# Nanobody mutations against an LpdD-like protein

The target is an LpdD-like chaperone-like domain-containing protein from Bacillota, possibly a single domain of it. The site is mostly helical, with a few strand and loop residues, and mixes hydrophobic and charged side chains.

Target sequence: MDERIKLTQGTGKTALNYEITPVGKDILILLTGGDAHIGCTAIGDDGRLSSYTPQSHKDDALAIPLAKKVSQNLHCVCTVVAGFHLDDITREEIAEVVANAEQGMTQVLEAIEKN

Starting nanobody: QVQLVESGGGLVQAGGSLRLSCAASGLTSFVLAMAWFRRAPGKEREFVAAIYSFGGITYYADSVKGRFTISRDHAKNTVSLQMNSLRPEDTAVYYCAAETVIHDRPSGKYTTKTYWGQGTRVTVSA

Residues are numbered sequentially along each chain, not by an antibody scheme. All structures and effects on binding described here come from computation rather than experiment.

## Trial 1: Y52E+I57D

In the binder's CDR2, Tyr52 hydrogen-bonds to target Arg91, and both Tyr52 and Ile57 rest against target Ile94. What happens when both become acidic?

The modelled interface deteriorates sharply, with no reliable pose. Although an arginine is nearby, two carboxylates are probably poor partners for the target's hydrophobic Ile94.

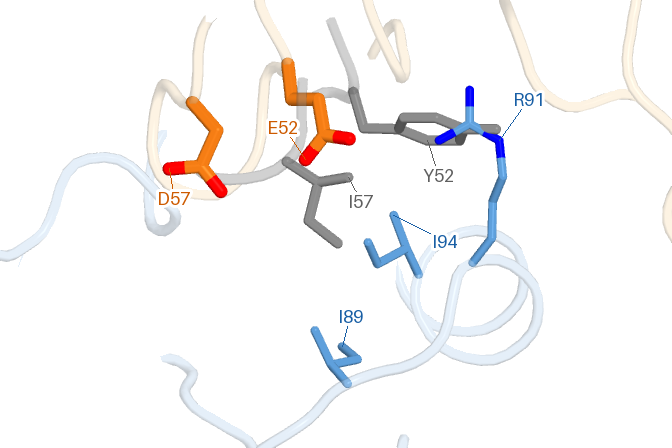
Y52E+I57D near target Ile89, Arg91 and Ile94, with old side chains gray, new ones orange and target residues blue. Dashes in these pictures mark polar contacts in a single prediction; the description keeps to bonds found in a majority of the models.

## Trial 2: F54G+V101T

CDR2's Phe54 sits among target Leu62, Phe84, Ile89, Ile94 and Val97, while CDR3's Val101 meets target Val98 and Ala99. How do glycine and threonine compare?

They bring a large deterioration, and the nanobody cannot be placed confidently. Vacating one hydrophobic patch while putting a hydroxyl against another is the likely cost.

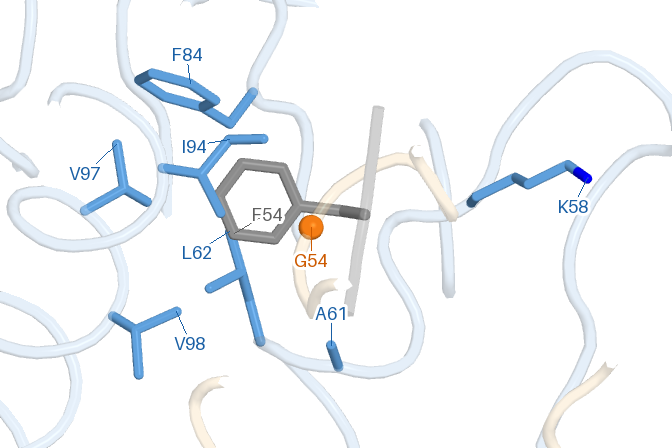
F54G amid target Leu62, Phe84, Ile94 and Val97.

## Trial 3: F30R+Y110K

CDR1's Phe30 covers target Pro65, Ala101, Glu102 and Met105, and CDR3's Tyr110 lies along target Ala95, Glu96 and Ala99. What do positive charges do here?

The modelled interface deteriorates severely, leaving the pose uncertain. Each patch offers a glutamate, but charge pairing may not repay the lost nonpolar contact.

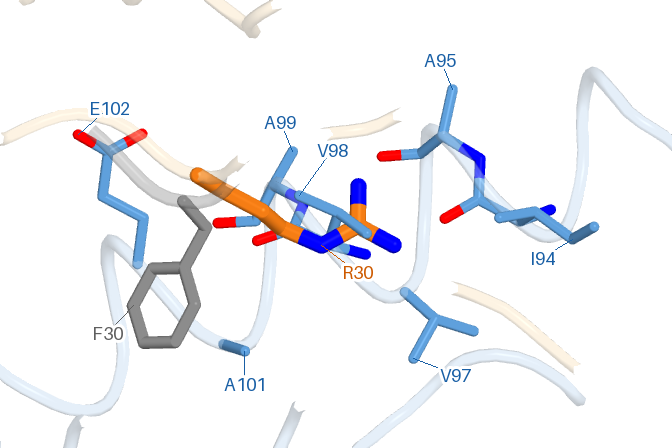
F30R laid onto the earlier design's pose, near target Val98, Ala101 and Glu102.

## Trial 4: S29K+S53N

CDR1's Ser29 grazes target Glu102, and CDR2's Ser53 just reaches target Lys58 and Ala61. How do longer polar side chains fare?

The modelled interface deteriorates. Crowding is possible, but without a dependable pose, contacts cannot explain the result.

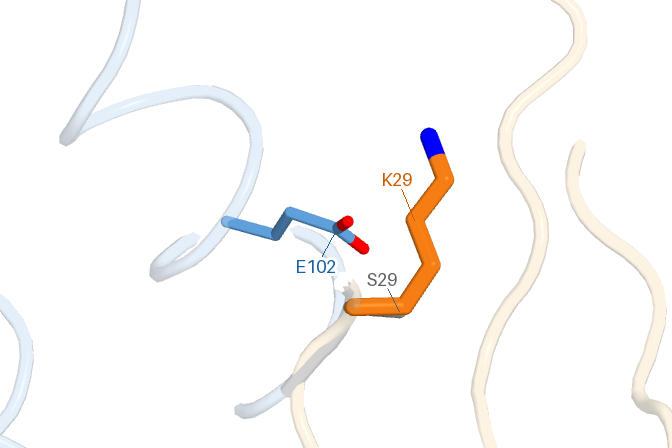
S29K beside target Glu102.

## Trial 5: F30E+G56S

Binder Phe30 spans the target patch around Pro65 and Glu102, while CDR2's Gly56 brushes target Lys58. What if they become glutamate and serine?

The modelled interface deteriorates, and no trustworthy pose emerges. The new acid may be repelled by target Glu102, though losing glycine's flexibility could also matter.

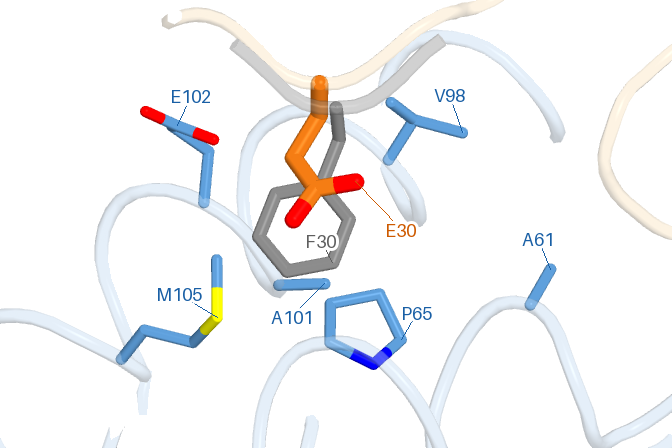
F30E near target Pro65, Ala101, Glu102 and Met105.

## Trial 6: S29G+Y52F

Binder Ser29 skims target Glu102, and binder Tyr52 hydrogen-bonds to target Arg91. What follows when both hydroxyls go?

The modelled interface holds steady, so the starting design stays. Binder Gly29 grazes target Pro65, while binder Phe52 loses the hydrogen bond but still leans on target Arg91 and Ile94. The ring seems to matter more than its hydroxyl.

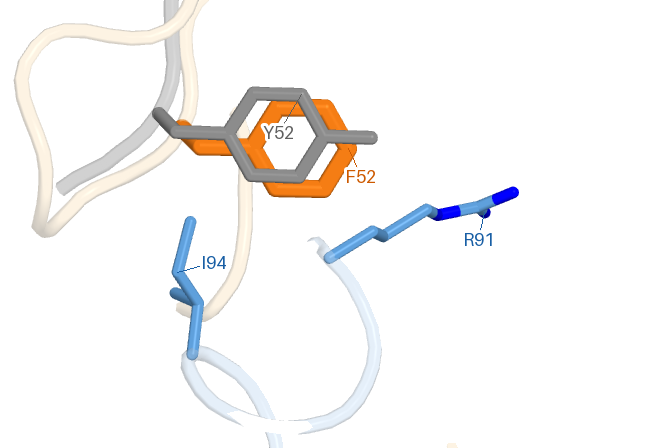
Y52F against target Arg91 and Ile94.

## Trial 7: T28Y+I57V

CDR1's Thr28 hardly reaches target Glu102, and binder Ile57 contacts target Ile94. What comes of enlarging the first and trimming the second?

The modelled interface improves, and both mutations carry forward. Binder Tyr28 finds no consistent partner, and Val57 keeps the contact with target Ile94. A new hydrogen bond joins binder Phe30's backbone to target Glu102, suggesting an indirect benefit through CDR1's placement.

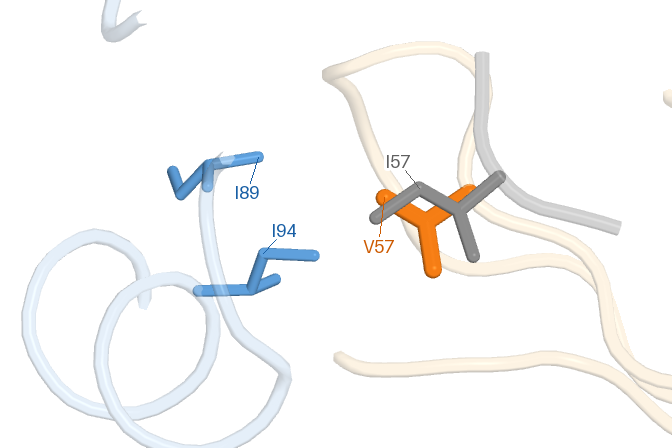
I57V beside target Ile89 and Ile94.

## Trial 8: F54I+Y110L

Binder Phe54 occupies the hydrophobic cluster around target Phe84, and binder Tyr110 now touches target Ala95 and Ala99. How do branched aliphatic side chains compare with these rings?

The modelled interface improves greatly, making this the best design so far. Binder Ile54 meets target Leu62, Phe84 and Ile94, while binder Leu110 reaches target Ala99, Glu102 and Gln103. Binder Tyr28 gains target Lys68, although CDR1's backbone hydrogen bond disappears. Smaller hydrophobic groups may seat the loops better, but neither mutation can be credited alone.

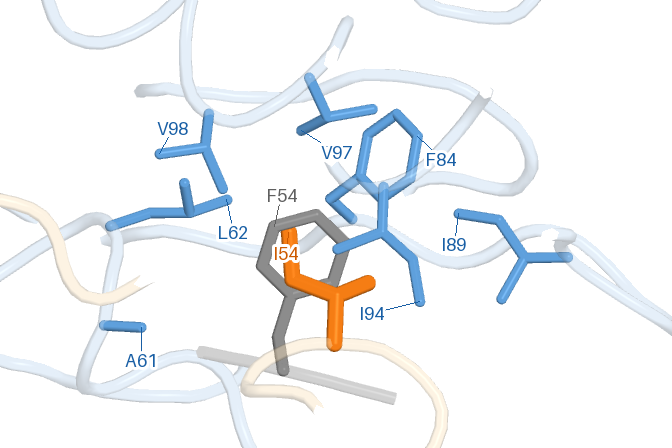
F54I among target Leu62, Phe84, Ile89, Ile94 and Val97.

## Trial 9: S29Y+V31I

In CDR1, Ser29 now brushes target Pro65, and Val31 lightly touches target Ala61 and Val98. What does extra bulk do?

Relative to the best design so far, the modelled interface deteriorates. Binder Tyr29 reaches target Lys69 and Met105, and binder Ile31 only grazes target Val98. Other contacts both form and break, leaving no clear explanation.

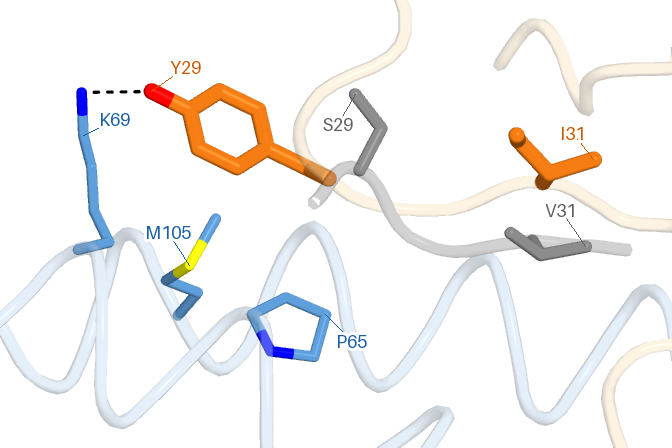
S29Y+V31I with target Pro65, Lys69 and Met105.

## Trial 10: F30G+T100K

Binder Phe30 contacts target Leu62, Pro65, Ala101, Glu102 and Met105, whereas CDR3's Thr100 has no regular partner. What happens with glycine and lysine in their places?

The modelled interface improves, and both mutations are kept. The pose shifts: binder Ser29 and the backbone of Gly30 hydrogen-bond to target Glu102, while binder Ser29 and Leu32 gain target Pro65 and Arg91, respectively. Glycine may let CDR1 settle differently. Binder Lys100 makes no lasting contact, but its charge could complement the target's acidic residues.

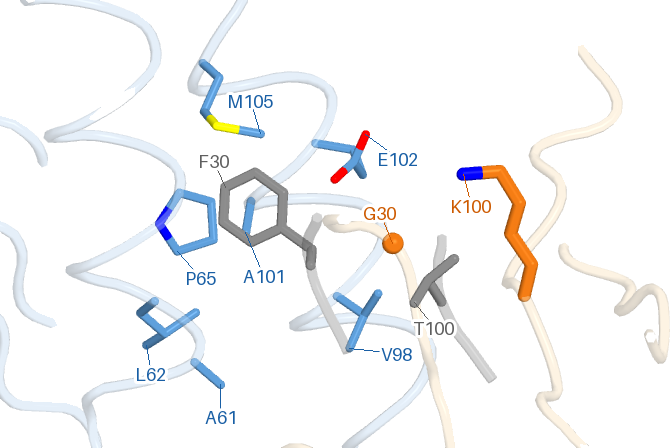
F30G+T100K with target Leu62, Pro65, Glu102 and Met105.

## Trial 11: S29R+V31I

Binder Ser29 now rests on target Pro65 and hydrogen-bonds to Glu102, while binder Val31 skims target Val98. How do arginine and isoleucine fare?

This pair makes the modelled interface deteriorate. Binder Arg29 forms a salt bridge with target Glu102 but approaches target Lys69, where repulsion may offset it. Binder Ile31, still scarcely touching the target, also appeared in trial 9 and may contribute.

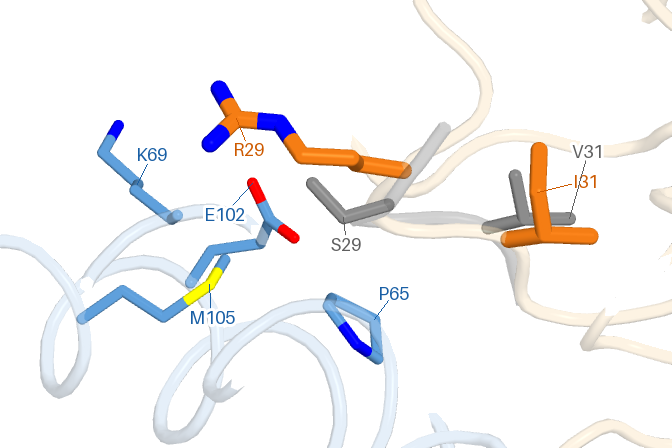
S29R+V31I with target Pro65, Lys69, Glu102 and Met105.

## Trial 12: S29M+Y52F

Binder Ser29 and Tyr52 hydrogen-bond to target Glu102 and Arg91, respectively. What if both become nonpolar?

The modelled interface is essentially unchanged, and neither mutation is kept. Both hydrogen bonds go, as does binder Gly30's. However, binder Met29 covers target Pro65, Ala101, Glu102 and Met105, binder Phe52 retains the ring contacts, and binder Lys100 forms a salt bridge with target Glu102. Gains and losses plausibly cancel.

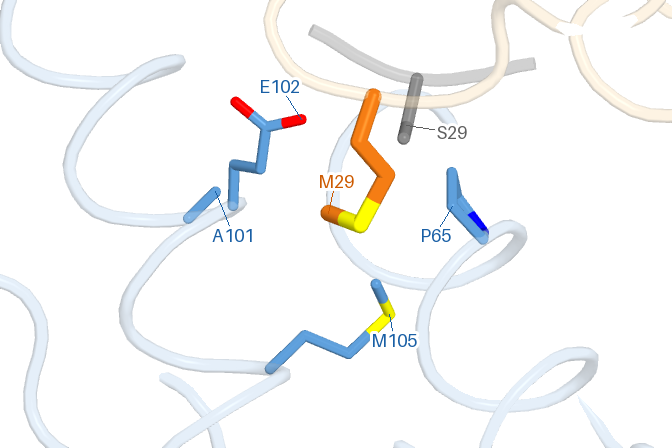
S29M beside target Pro65, Ala101, Glu102 and Met105.

## Trial 13: G30I+T112K

Binder Gly30 hydrogen-bonds through its backbone to target Glu102, and CDR3's Thr112 grazes target Arg91. What do larger residues bring?

The modelled interface deteriorates markedly. Binder Ile30 keeps that bond and adds contacts including target Pro65, Val98 and Met105, while binder Lys112 brushes target Ala95. Target Arg91, however, loses its hydrogen bond to binder Tyr52 and its contact with binder Leu32. Either the branched side chain or the added charge may disturb the fit.

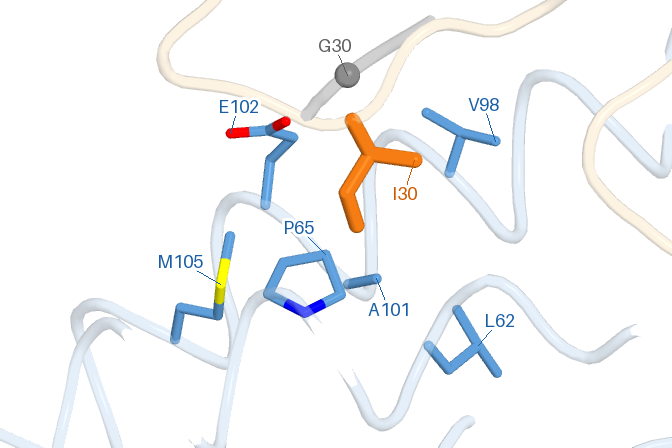
G30I near target Pro65, Val98, Glu102 and Met105.

## Trial 14: L32W+L110Y

CDR1's Leu32 lies against target Arg91, Ile94 and Ala95, and binder Leu110 now against target Ala95, Glu96 and Ala99. How does this helix respond to aromatic replacements?

A large deterioration of the modelled interface follows. Binder Trp32 adds target Val98, but binder Tyr110 retains only target Ala95, and binder Glu99 loses a salt bridge with target Arg91. The rings are probably too bulky together for this close fit.

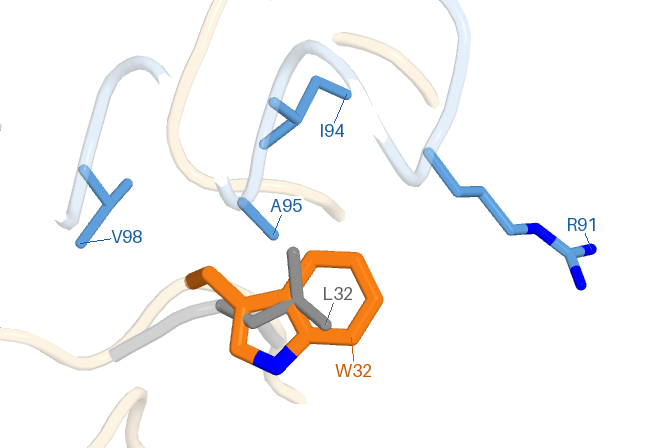
L32W against target Arg91, Ile94, Ala95 and Val98.

## Trial 15: I54L+V57M

Binder Ile54 contacts target Leu62, Phe84, Ile94 and Val97, while binder Val57 just reaches target Ile89 and Ile94. What do different hydrophobic shapes change?

The modelled interface stays about level, so the best design so far stands. Binder Leu54 loses target Phe84, binder Met57 settles against target Ile94, and binder Lys100 pairs with target Glu102. The patch appears to tolerate some aliphatic variety.

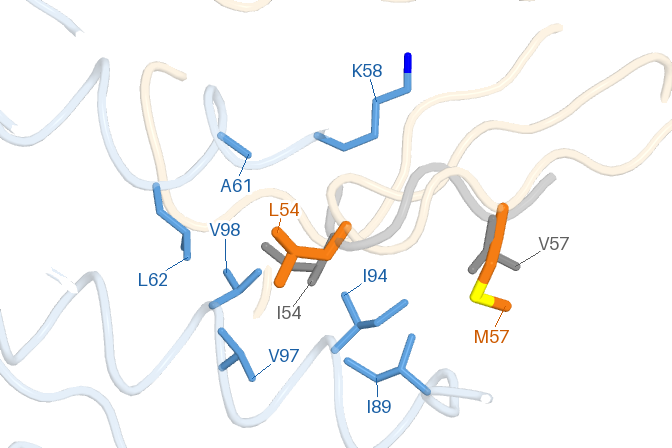
I54L+V57M near target Leu62, Ile89, Ile94 and Val97.

## The design with T28Y+F30G+F54I+I57V+T100K+Y110L

The best design overall carries the mutations from trials 7, 8 and 10. Its modelled interface is confidently predicted and greatly improved over the start.

Final sequence: QVQLVESGGGLVQAGGSLRLSCAASGLYSGVLAMAWFRRAPGKEREFVAAIYSIGGVTYYADSVKGRFTISRDHAKNTVSLQMNSLRPEDTAVYYCAAEKVIHDRPSGKLTTKTYWGQGTRVTVSA

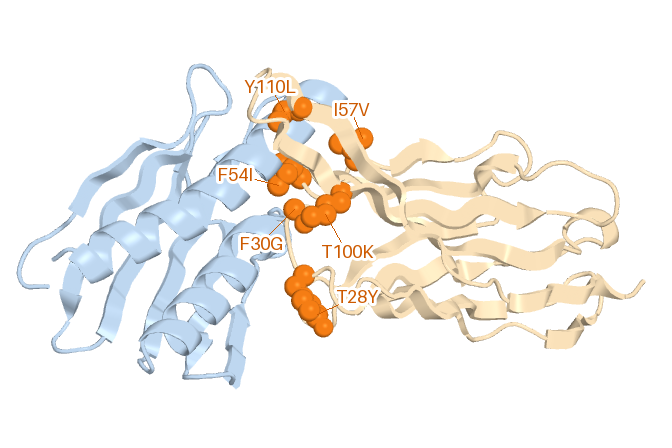
The whole final complex, with the target pale blue, the binder pale orange and side chains differing from the start as orange spheres.

## What this target wants from a binder

Because mutations came in pairs, preferences at single positions are inferences. The predictions favor medium-sized aliphatic side chains at the core: binder Ile54 in the cluster of target Leu62, Phe84, Ile94 and Val97, and binder Leu32, Val101 and Leu110 along the target helix from Arg91 to Ala99. An aromatic ring suits binder position 52, with its hydroxyl apparently optional.

Around this core, they favor small residues at binder positions 29 and 30 that hydrogen-bond to target Glu102, although methionine at 29 is tolerated. Binder Glu99 pairs with target Arg91, binder His103 hydrogen-bonds to target Gln103, and the binder's framework His74 rests on target Asp60 and Ala61.

The predictions disfavor replacing the binder's hydrophobic contacts with charges, removing its side chain at 54, and placing large rings at 32 and 110. Positive charge at 29, isoleucine at 31 and G30I+T112K also appear only in poorer variants, even where they come with additional contacts.